# A nanobody against an Atg13-like protein

The target was the autophagy-related protein 13-like protein from Spirurina, possibly a single domain of it: MCEASSSAQAYKQFAKFAKFFTTRLVQAVVQSRLGQALVQPCCTQPDASDWFNMRIDELGEIAAYMRANVPRYPPMSSCLTLDFLLNTADGDVLPLESWCVRFDCADVDASVNIRTQMYHQLGTMLKSAISASRVTPTYRYYARKQSPDTFIILYRVCEGEPKLDLGEGQRKFRIGVVPSPFGSLRVDLSYRTRMEILQ

The starting binder was a 116-residue nanobody: QVQLVESGGGLVQPRGSLRLSCAASGFTLEYRRVSWYRQAPGKEREMVSTIQLLLDITNYSDSVKGRFTISRDNAKNTVYLHMNSLKPEDTAVYYCNARNPLENPWGQGTQVTVSS

Here is the predicted structure of the unmutated complex.
Amino acid sequence: MCEASSSAQAYKQFAKFAKFFTTRLVQAVVQSRLGQALVQPCCTQPDASDWFNMRIDELGEIAAYMRANVPRYPPMSSCLTLDFLLNTADGDVLPLESWCVRFDCADVDASVNIRTQMYHQLGTMLKSAISASRVTPTYRYYARKQSPDTFIILYRVCEGEPKLDLGEGQRKFRIGVVPSPFGSLRVDLSYRTRMEILQ
Amino acid sequence: QVQLVESGGGLVQPRGSLRLSCAASGFTLEYRRVSWYRQAPGKEREMVSTIQLLLDITNYSDSVKGRFTISRDNAKNTVYLHMNSLKPEDTAVYYCNARNPLENPWGQGTQVTVSS
Repeated sequence: MCEASSSAQAYKQFAKFAKFFTTRLVQAVVQSRLGQALVQPCCTQPDASDWFNMRIDELGEIAAYMRANVPRYPPMSSCLTLDFLLNTADGDVLPLESWCVRFDCADVDASVNIRTQMYHQLGTMLKSAISASRVTPTYRYYARKQSPDTFIILYRVCEGEPKLDLGEGQRKFRIGVVPSPFGSLRVDLSYRTRMEILQ
Repeated sequence: QVQLVESGGGLVQPRGSLRLSCAASGFTLEYRRVSWYRQAPGKEREMVSTIQLLLDITNYSDSVKGRFTISRDNAKNTVYLHMNSLKPEDTAVYYCNARNPLENPWGQGTQVTVSS
């Protein structure tokens, strides 16, 4: 019931920007958790594909994962969730954080220009997400200290609301909300605050 | 309230079968490493089988390989131990735990007796 019928071309552009935003978000946040070698910024040379006025290298392994596991993106689905989990060398797993991109088709703002205002606001929200990704306990405690002998960070992307059990003291944080004529896009972050493991 | 409850134990004849259940309430098993242990009178508790529910990685002790199978039903928040070809030496109290890096809750156990 969230489908707009008044402009198919405007909706297609909205959906394209939402999908590009979502894929860039996943690339940036996943790369921030992959350890030392992949925390570096993009190549210093500018490229014609700098969506949202930012250079984010696309790692093929992440792109292939997304193609295989994520058939629909907002606005085609109402929510996409990116989870991170700690996997210790002895085989235990600890949920660390959930990022979610939500589409609310009821939250319409017909005054928003998609090509200018929405595009710019998506860029701002992506920058906010990148900054937030570097200050969570996941980043500070684990991202730079991974090894096969201690622990690694795993990720997964699923359609739907976040379902990780982040324990008592979890924090929830709204990265931002971007309005559009077809509904709003919102990025939310939930993360575990109790990070000290046994041993 | 966080709780693990084992069930499905009982008296069974040799070469018989049983299915044990480990059901969790107050927390979700999906991310945890769920293990079955057993303890016969006068013996130390020993690992029987384990499953890491997110990674779908299973292990079995040598004494039960080929006879026991661990499985799960995420919708019921439950892990099962399917025990086949039971022997008198399988007689024990069976316990489950649901480990993660922060905690390791245990159930209170269920008795399995294989008549000799």

The site centred on target strand residues between L85 and P95, where the acidic D90 and D92 lay beside the hydrophobic V93 and L94. Around them were the target's L154 and R156, a loop carrying K163 to D165, and the tail around I197 and L198. Numbering is sequential along each chain and follows no antibody scheme.

In the starting binder, CDR1 supplied Y31 for packing and R33 for a salt bridge. CDR2 rested on target L85 and V93, while CDR3 reached from the aspartates to the tail. All structures and binding outcomes here were computed rather than measured. Each variant was made from the best design up to that point, called the parent sequence.

## CDR2 and the strand surface

L55F, in CDR2, was predicted to enhance affinity. The leucine had rested on target V93 alone, whereas the phenylalanine also reached N87 and L154, so the broader ring probably covered this surface better. Elsewhere, binder T28 gained contact with target D165, and binder Q52 eased away from target V93. L55F was carried into the parent sequence.

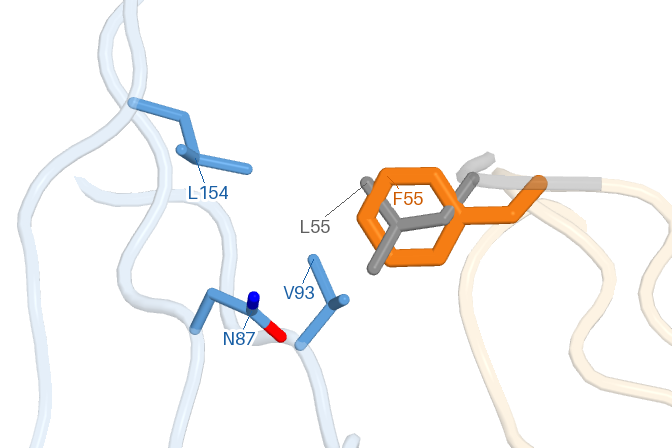
L55F beside target N87, V93 and L154, with the old side chain gray, the new one orange and target residues blue. In every panel, a dashed line is a polar contact in that particular model; only those that persist from model to model count as bonds in the text.

## CDR1 and CDR3 around the aspartates and tail

With E30D+P101I, the binder was expected to bind far worse, and it had no reliable pose. E30 in CDR1 had only grazed target K163, but P101 in CDR3 had nestled among target T88, D92, V93, L94 and I197. That made the proline the likelier cause, although the pair did not separate the two effects.

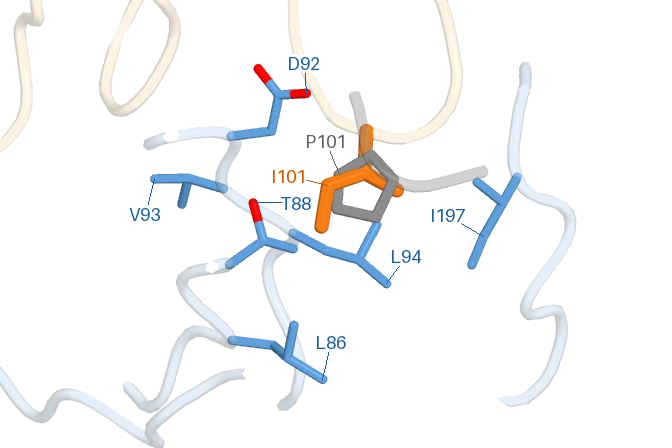
P101I among target L86, T88, D92, V93, L94 and I197.

Relative to the parent sequence, R33Y made a poorer predicted binder. This CDR1 arginine had formed a salt bridge with target D92 and a hydrogen bond to the backbone of D90. Tyrosine merely brushed target G91 and D92, and a neutral ring was presumably a poor substitute for positive charge at an acidic patch.

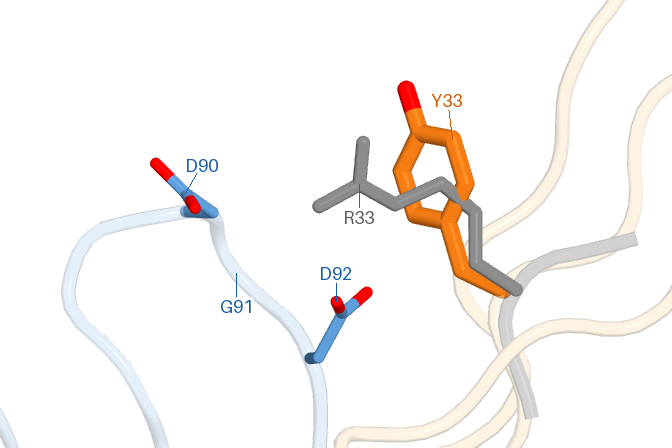
R33Y beside target D90, G91 and D92.

With L102W, the modelled binder fell far short of the parent sequence. The CDR3 leucine had lain against target L94, E196 and I197, and the variant could not be placed with confidence. Tryptophan is also hydrophobic, so the difficulty was probably its size or shape between strand and tail.

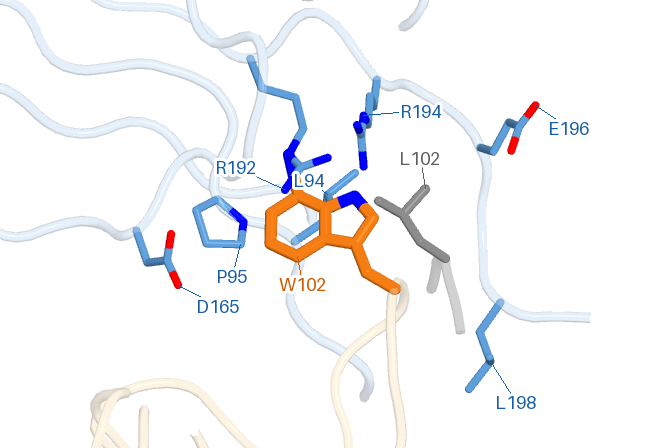
L102W with target L94, P95, D165, R192, R194, E196 and L198.

P101K was predicted to be severely detrimental to binding, leaving no dependable pose. It put a long, charged side chain where a compact ring had fitted against target V93, L94 and I197. Partly burying that charge and loosening the CDR3 backbone could both have been costly.

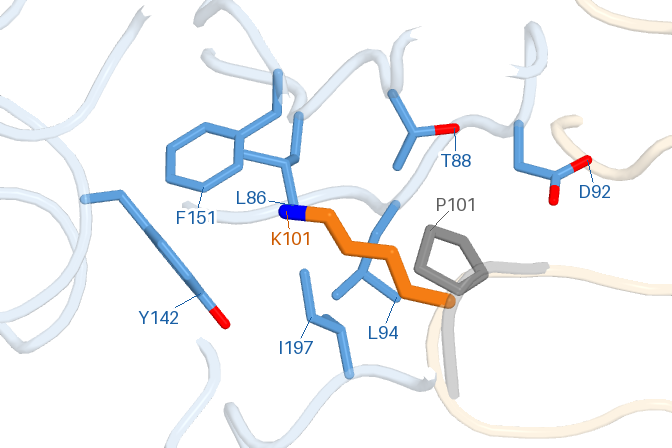
P101K overlaid on the parent pose, with target L86, T88, D92, L94, Y142, F151 and I197.

P101F was computed to reduce affinity sharply, again without a settled complex. A nonpolar side chain was therefore not enough at this position. Phenylalanine is much larger than proline and lacks its backbone restraint, either of which might have spoiled the fit.

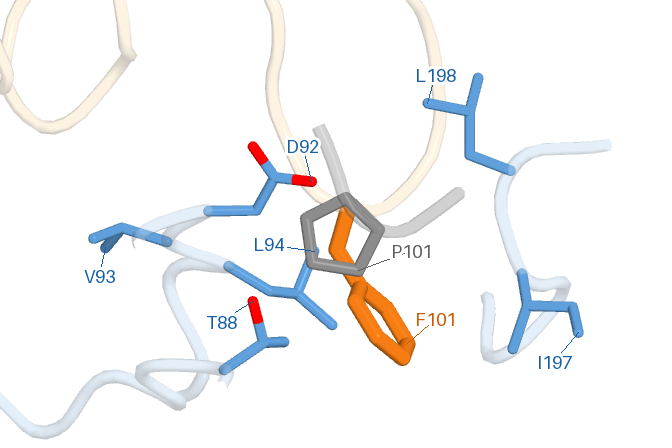
P101F among target T88, D92, V93, L94, I197 and L198.

## The flanks of the site

With F55H+N104D, predicted binding was about the same, and the parent sequence was retained. Histidine kept only a light touch on target L154, giving up the phenylalanine's packing against N87 and V93. In CDR3, N104 had made no steady contact, and the aspartate just reached target L198. A smaller ring may have sufficed at position 55, or the mutations may have offset each other.

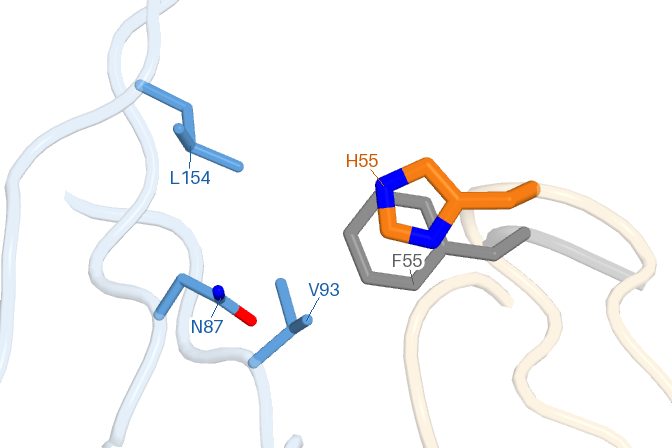
F55H beside target N87, V93 and L154.

Compared with the parent sequence, Y31R gave a far poorer predicted binder, with no trustworthy pose. The CDR1 tyrosine had packed against target P95. Aromatic faces sit well on proline rings, and a flexible, charged arginine probably could not offer the same surface.

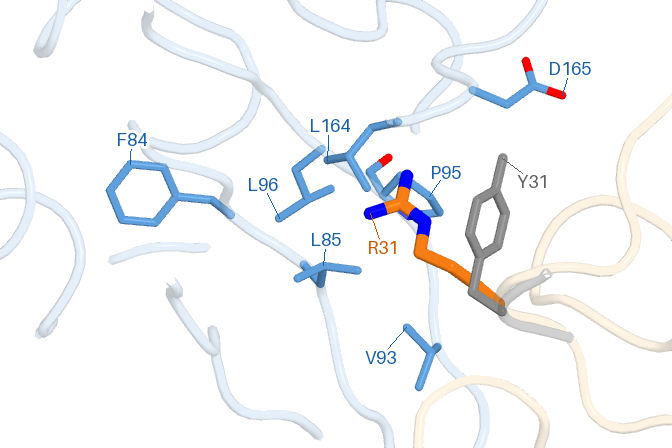
Y31R overlaid on the parent pose, with target F84, L85, V93, P95, L96, L164 and D165.

F27W+L54V appeared to match the parent sequence in predicted binding and was not kept. Binder residue 27, in CDR1, skimmed target D165 with either ring, and residue 54, in CDR2, still rested on target V93 as a valine. Binder F55 lost its contact with target N87. Both mutations preserved the character of the side chain, which may explain the tolerance.

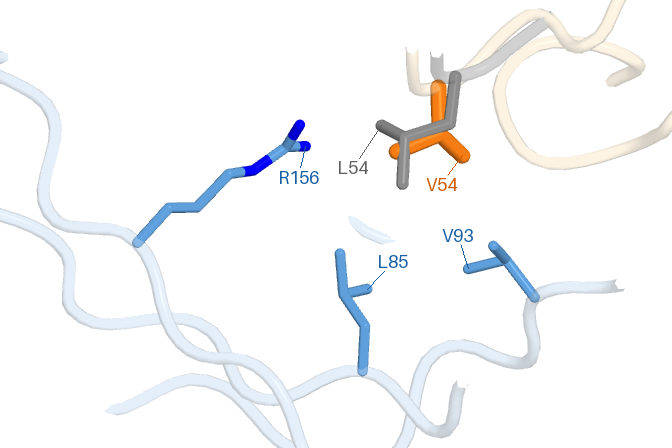
L54V beside target L85, V93 and R156.

## CDR2 and CDR3 along the central strand

Q52S was predicted to be highly detrimental to binding, and no convincing pose emerged. The CDR2 glutamine had made only glancing contact with target G91, D92 and V93, too little to explain so large an effect. Serine may simply have been too short to reach this stretch.

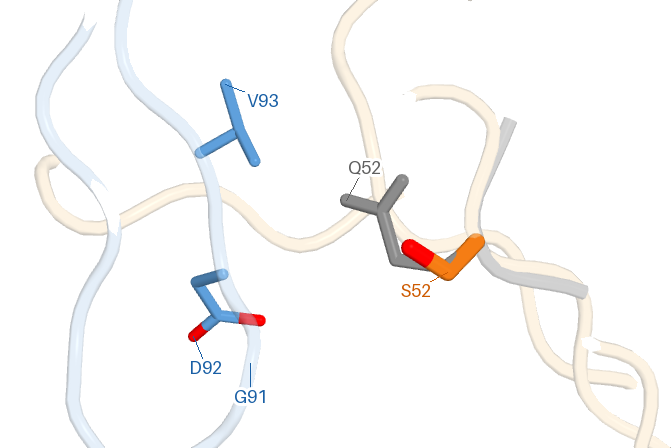
Q52S beside target G91, D92 and V93.

P101S was classed by the prediction as strongly affinity-reducing. Proline's snug seat between the target's strand and tail again gave way to an uncertain pose. Because serine is small, crowding could not explain every result here, and proline's particular shape and rigidity seemed the better explanation.

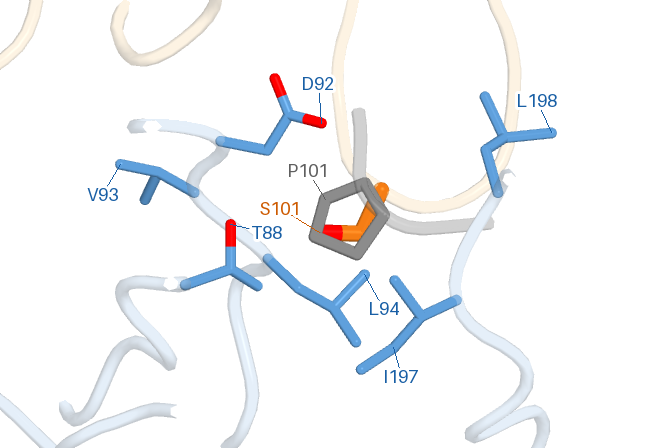
P101S among target T88, D92, V93, L94, I197 and L198.

With Q52R, the binder was expected to bind far better. The light contacts shifted from target G91, D92 and V93 to D90 and G91, while binder F55 lost its packing on target N87. Those changes did not account for the gain. Plausibly, a long, positive side chain benefited from the nearby aspartates without forming a defined salt bridge, something serine could not do. Q52R joined L55F in the parent sequence.

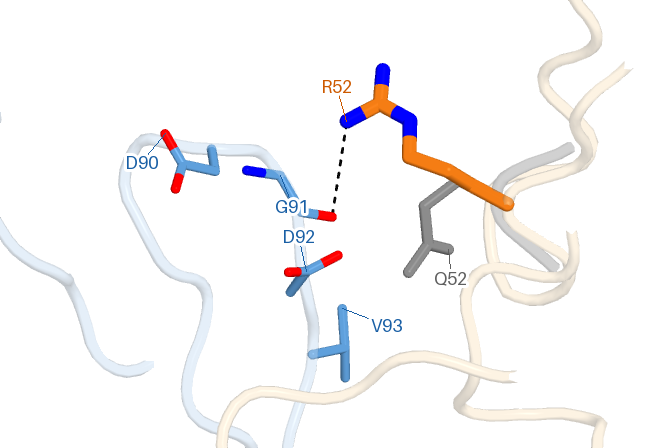
Q52R beside target D90, G91, D92 and V93.

## CDR1 and the target's D165 loop

Relative to that parent sequence, T28I+L53I made a better predicted binder. In CDR1, isoleucine gave up threonine's side-chain hydrogen bond to target D165 but kept the backbone hydrogen bond and the packing. Residue 53, in CDR2, had no steady target contact before or after. The contacts thus left the improvement unexplained, and neither mutation could be credited alone. Both were carried forward.

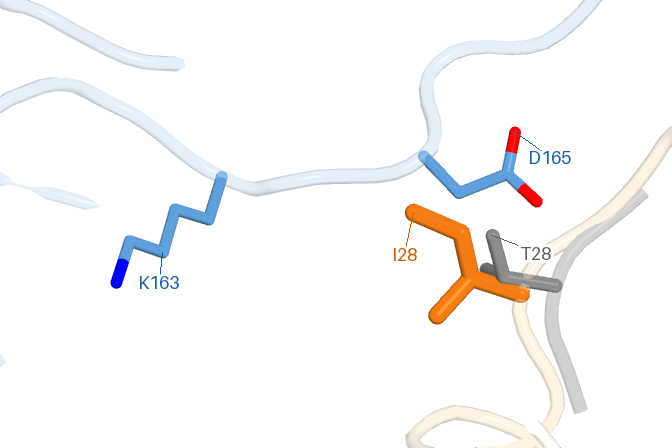
T28I beside target K163 and D165.

## The tail and the hydrophobic strand residues

With L102P, the modelled binder greatly underperformed the parent sequence and had no well-defined pose. Leucine had bridged target L94 and I197. Proline has less reach, and placing it directly after binder P101 may also have distorted CDR3.

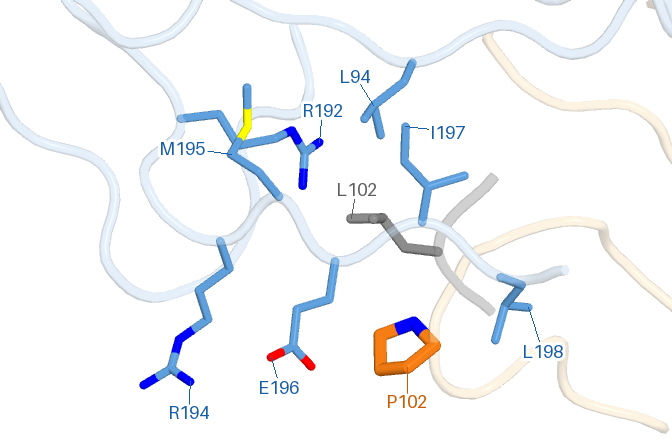
L102P overlaid on the parent pose, with target L94, R192, R194, M195, E196, I197 and L198.

F55G was predicted to be very damaging to binding. In this parent sequence the ring had covered target N87, V93 and L154, whereas glycine made no lasting contact. New packing of binder R99 against target D92 did not compensate. Together with the leucine and histidine variants, this suggested that position 55 needed a substantial side chain, preferably a ring.

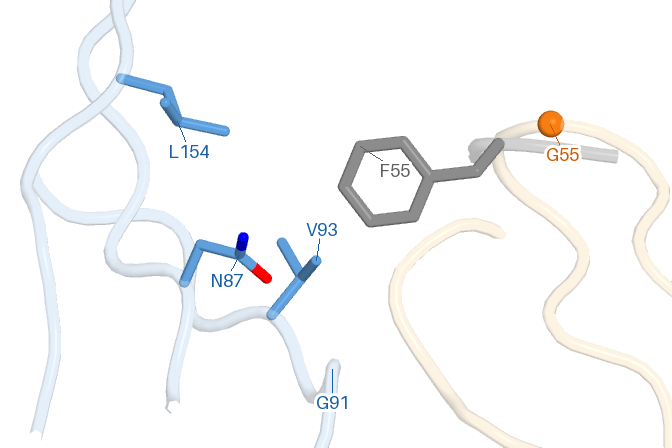
F55G beside target N87, G91, V93 and L154.

E103W was computed to lower affinity by a large margin. The CDR3 glutamate had only grazed target L198, and tryptophan found no steady partner. However, binder P101 lost its backbone-to-backbone hydrogen bond with target L198, and binder R52 lost its packing against target G91. The added bulk or lost charge may have shifted how the loops sat on the site.

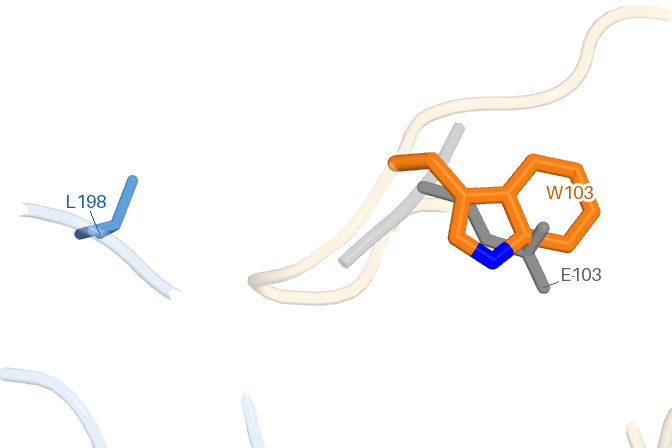
E103W beside target L198.

## The whole interface

The best design carried T28I+Q52R+L53I+L55F and was predicted to bind far better than the starting nanobody, with a confidently modelled interface.

Its sequence was: QVQLVESGGGLVQPRGSLRLSCAASGFILEYRRVSWYRQAPGKEREMVSTIRILFDITNYSDSVKGRFTISRDNAKNTVYLHMNSLKPEDTAVYYCNARNPLENPWGQGTQVTVSS

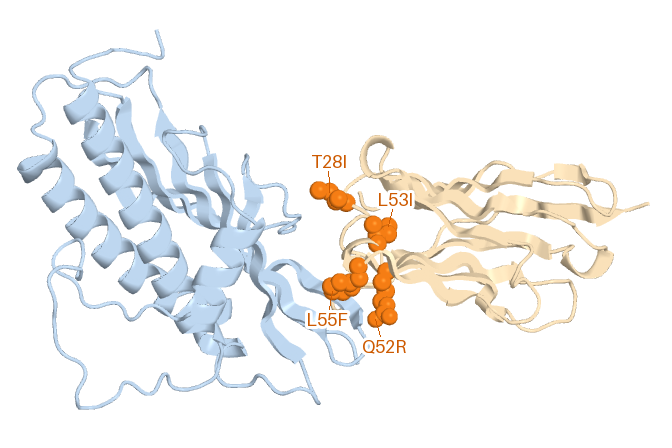
The final complex, with the target pale blue, the binder pale orange and side chains that differ from the start as orange spheres.

The predictions favored a binder with proline at 101 and leucine at 102, seated together against target L94 and I197, with the backbone of P101 hydrogen-bonded to target L198. They also favored positive side chains around target D90 and D92. Binder R33 and R99 formed salt bridges with target D92, while binder R52 lay against the intervening G91.

On the flanks, the preference was for aromatic rings. Binder F55 covered target N87, V93 and L154, beside an aliphatic residue at binder position 54. Binder Y31 packed against target L85, P95, L164 and D165, and hydrogen-bonded to R156 and the backbone of K163. Binder I28 held target D165 through packing and a backbone hydrogen bond, without needing a polar side chain.

The predictions argued against replacing binder P101, putting tryptophan or proline at 102, or introducing tryptophan at 103. They likewise disfavored serine at 52, glycine at 55, arginine at 31 and tyrosine at 33, each of which removed reach, a ring or a charge where this target appeared to want it.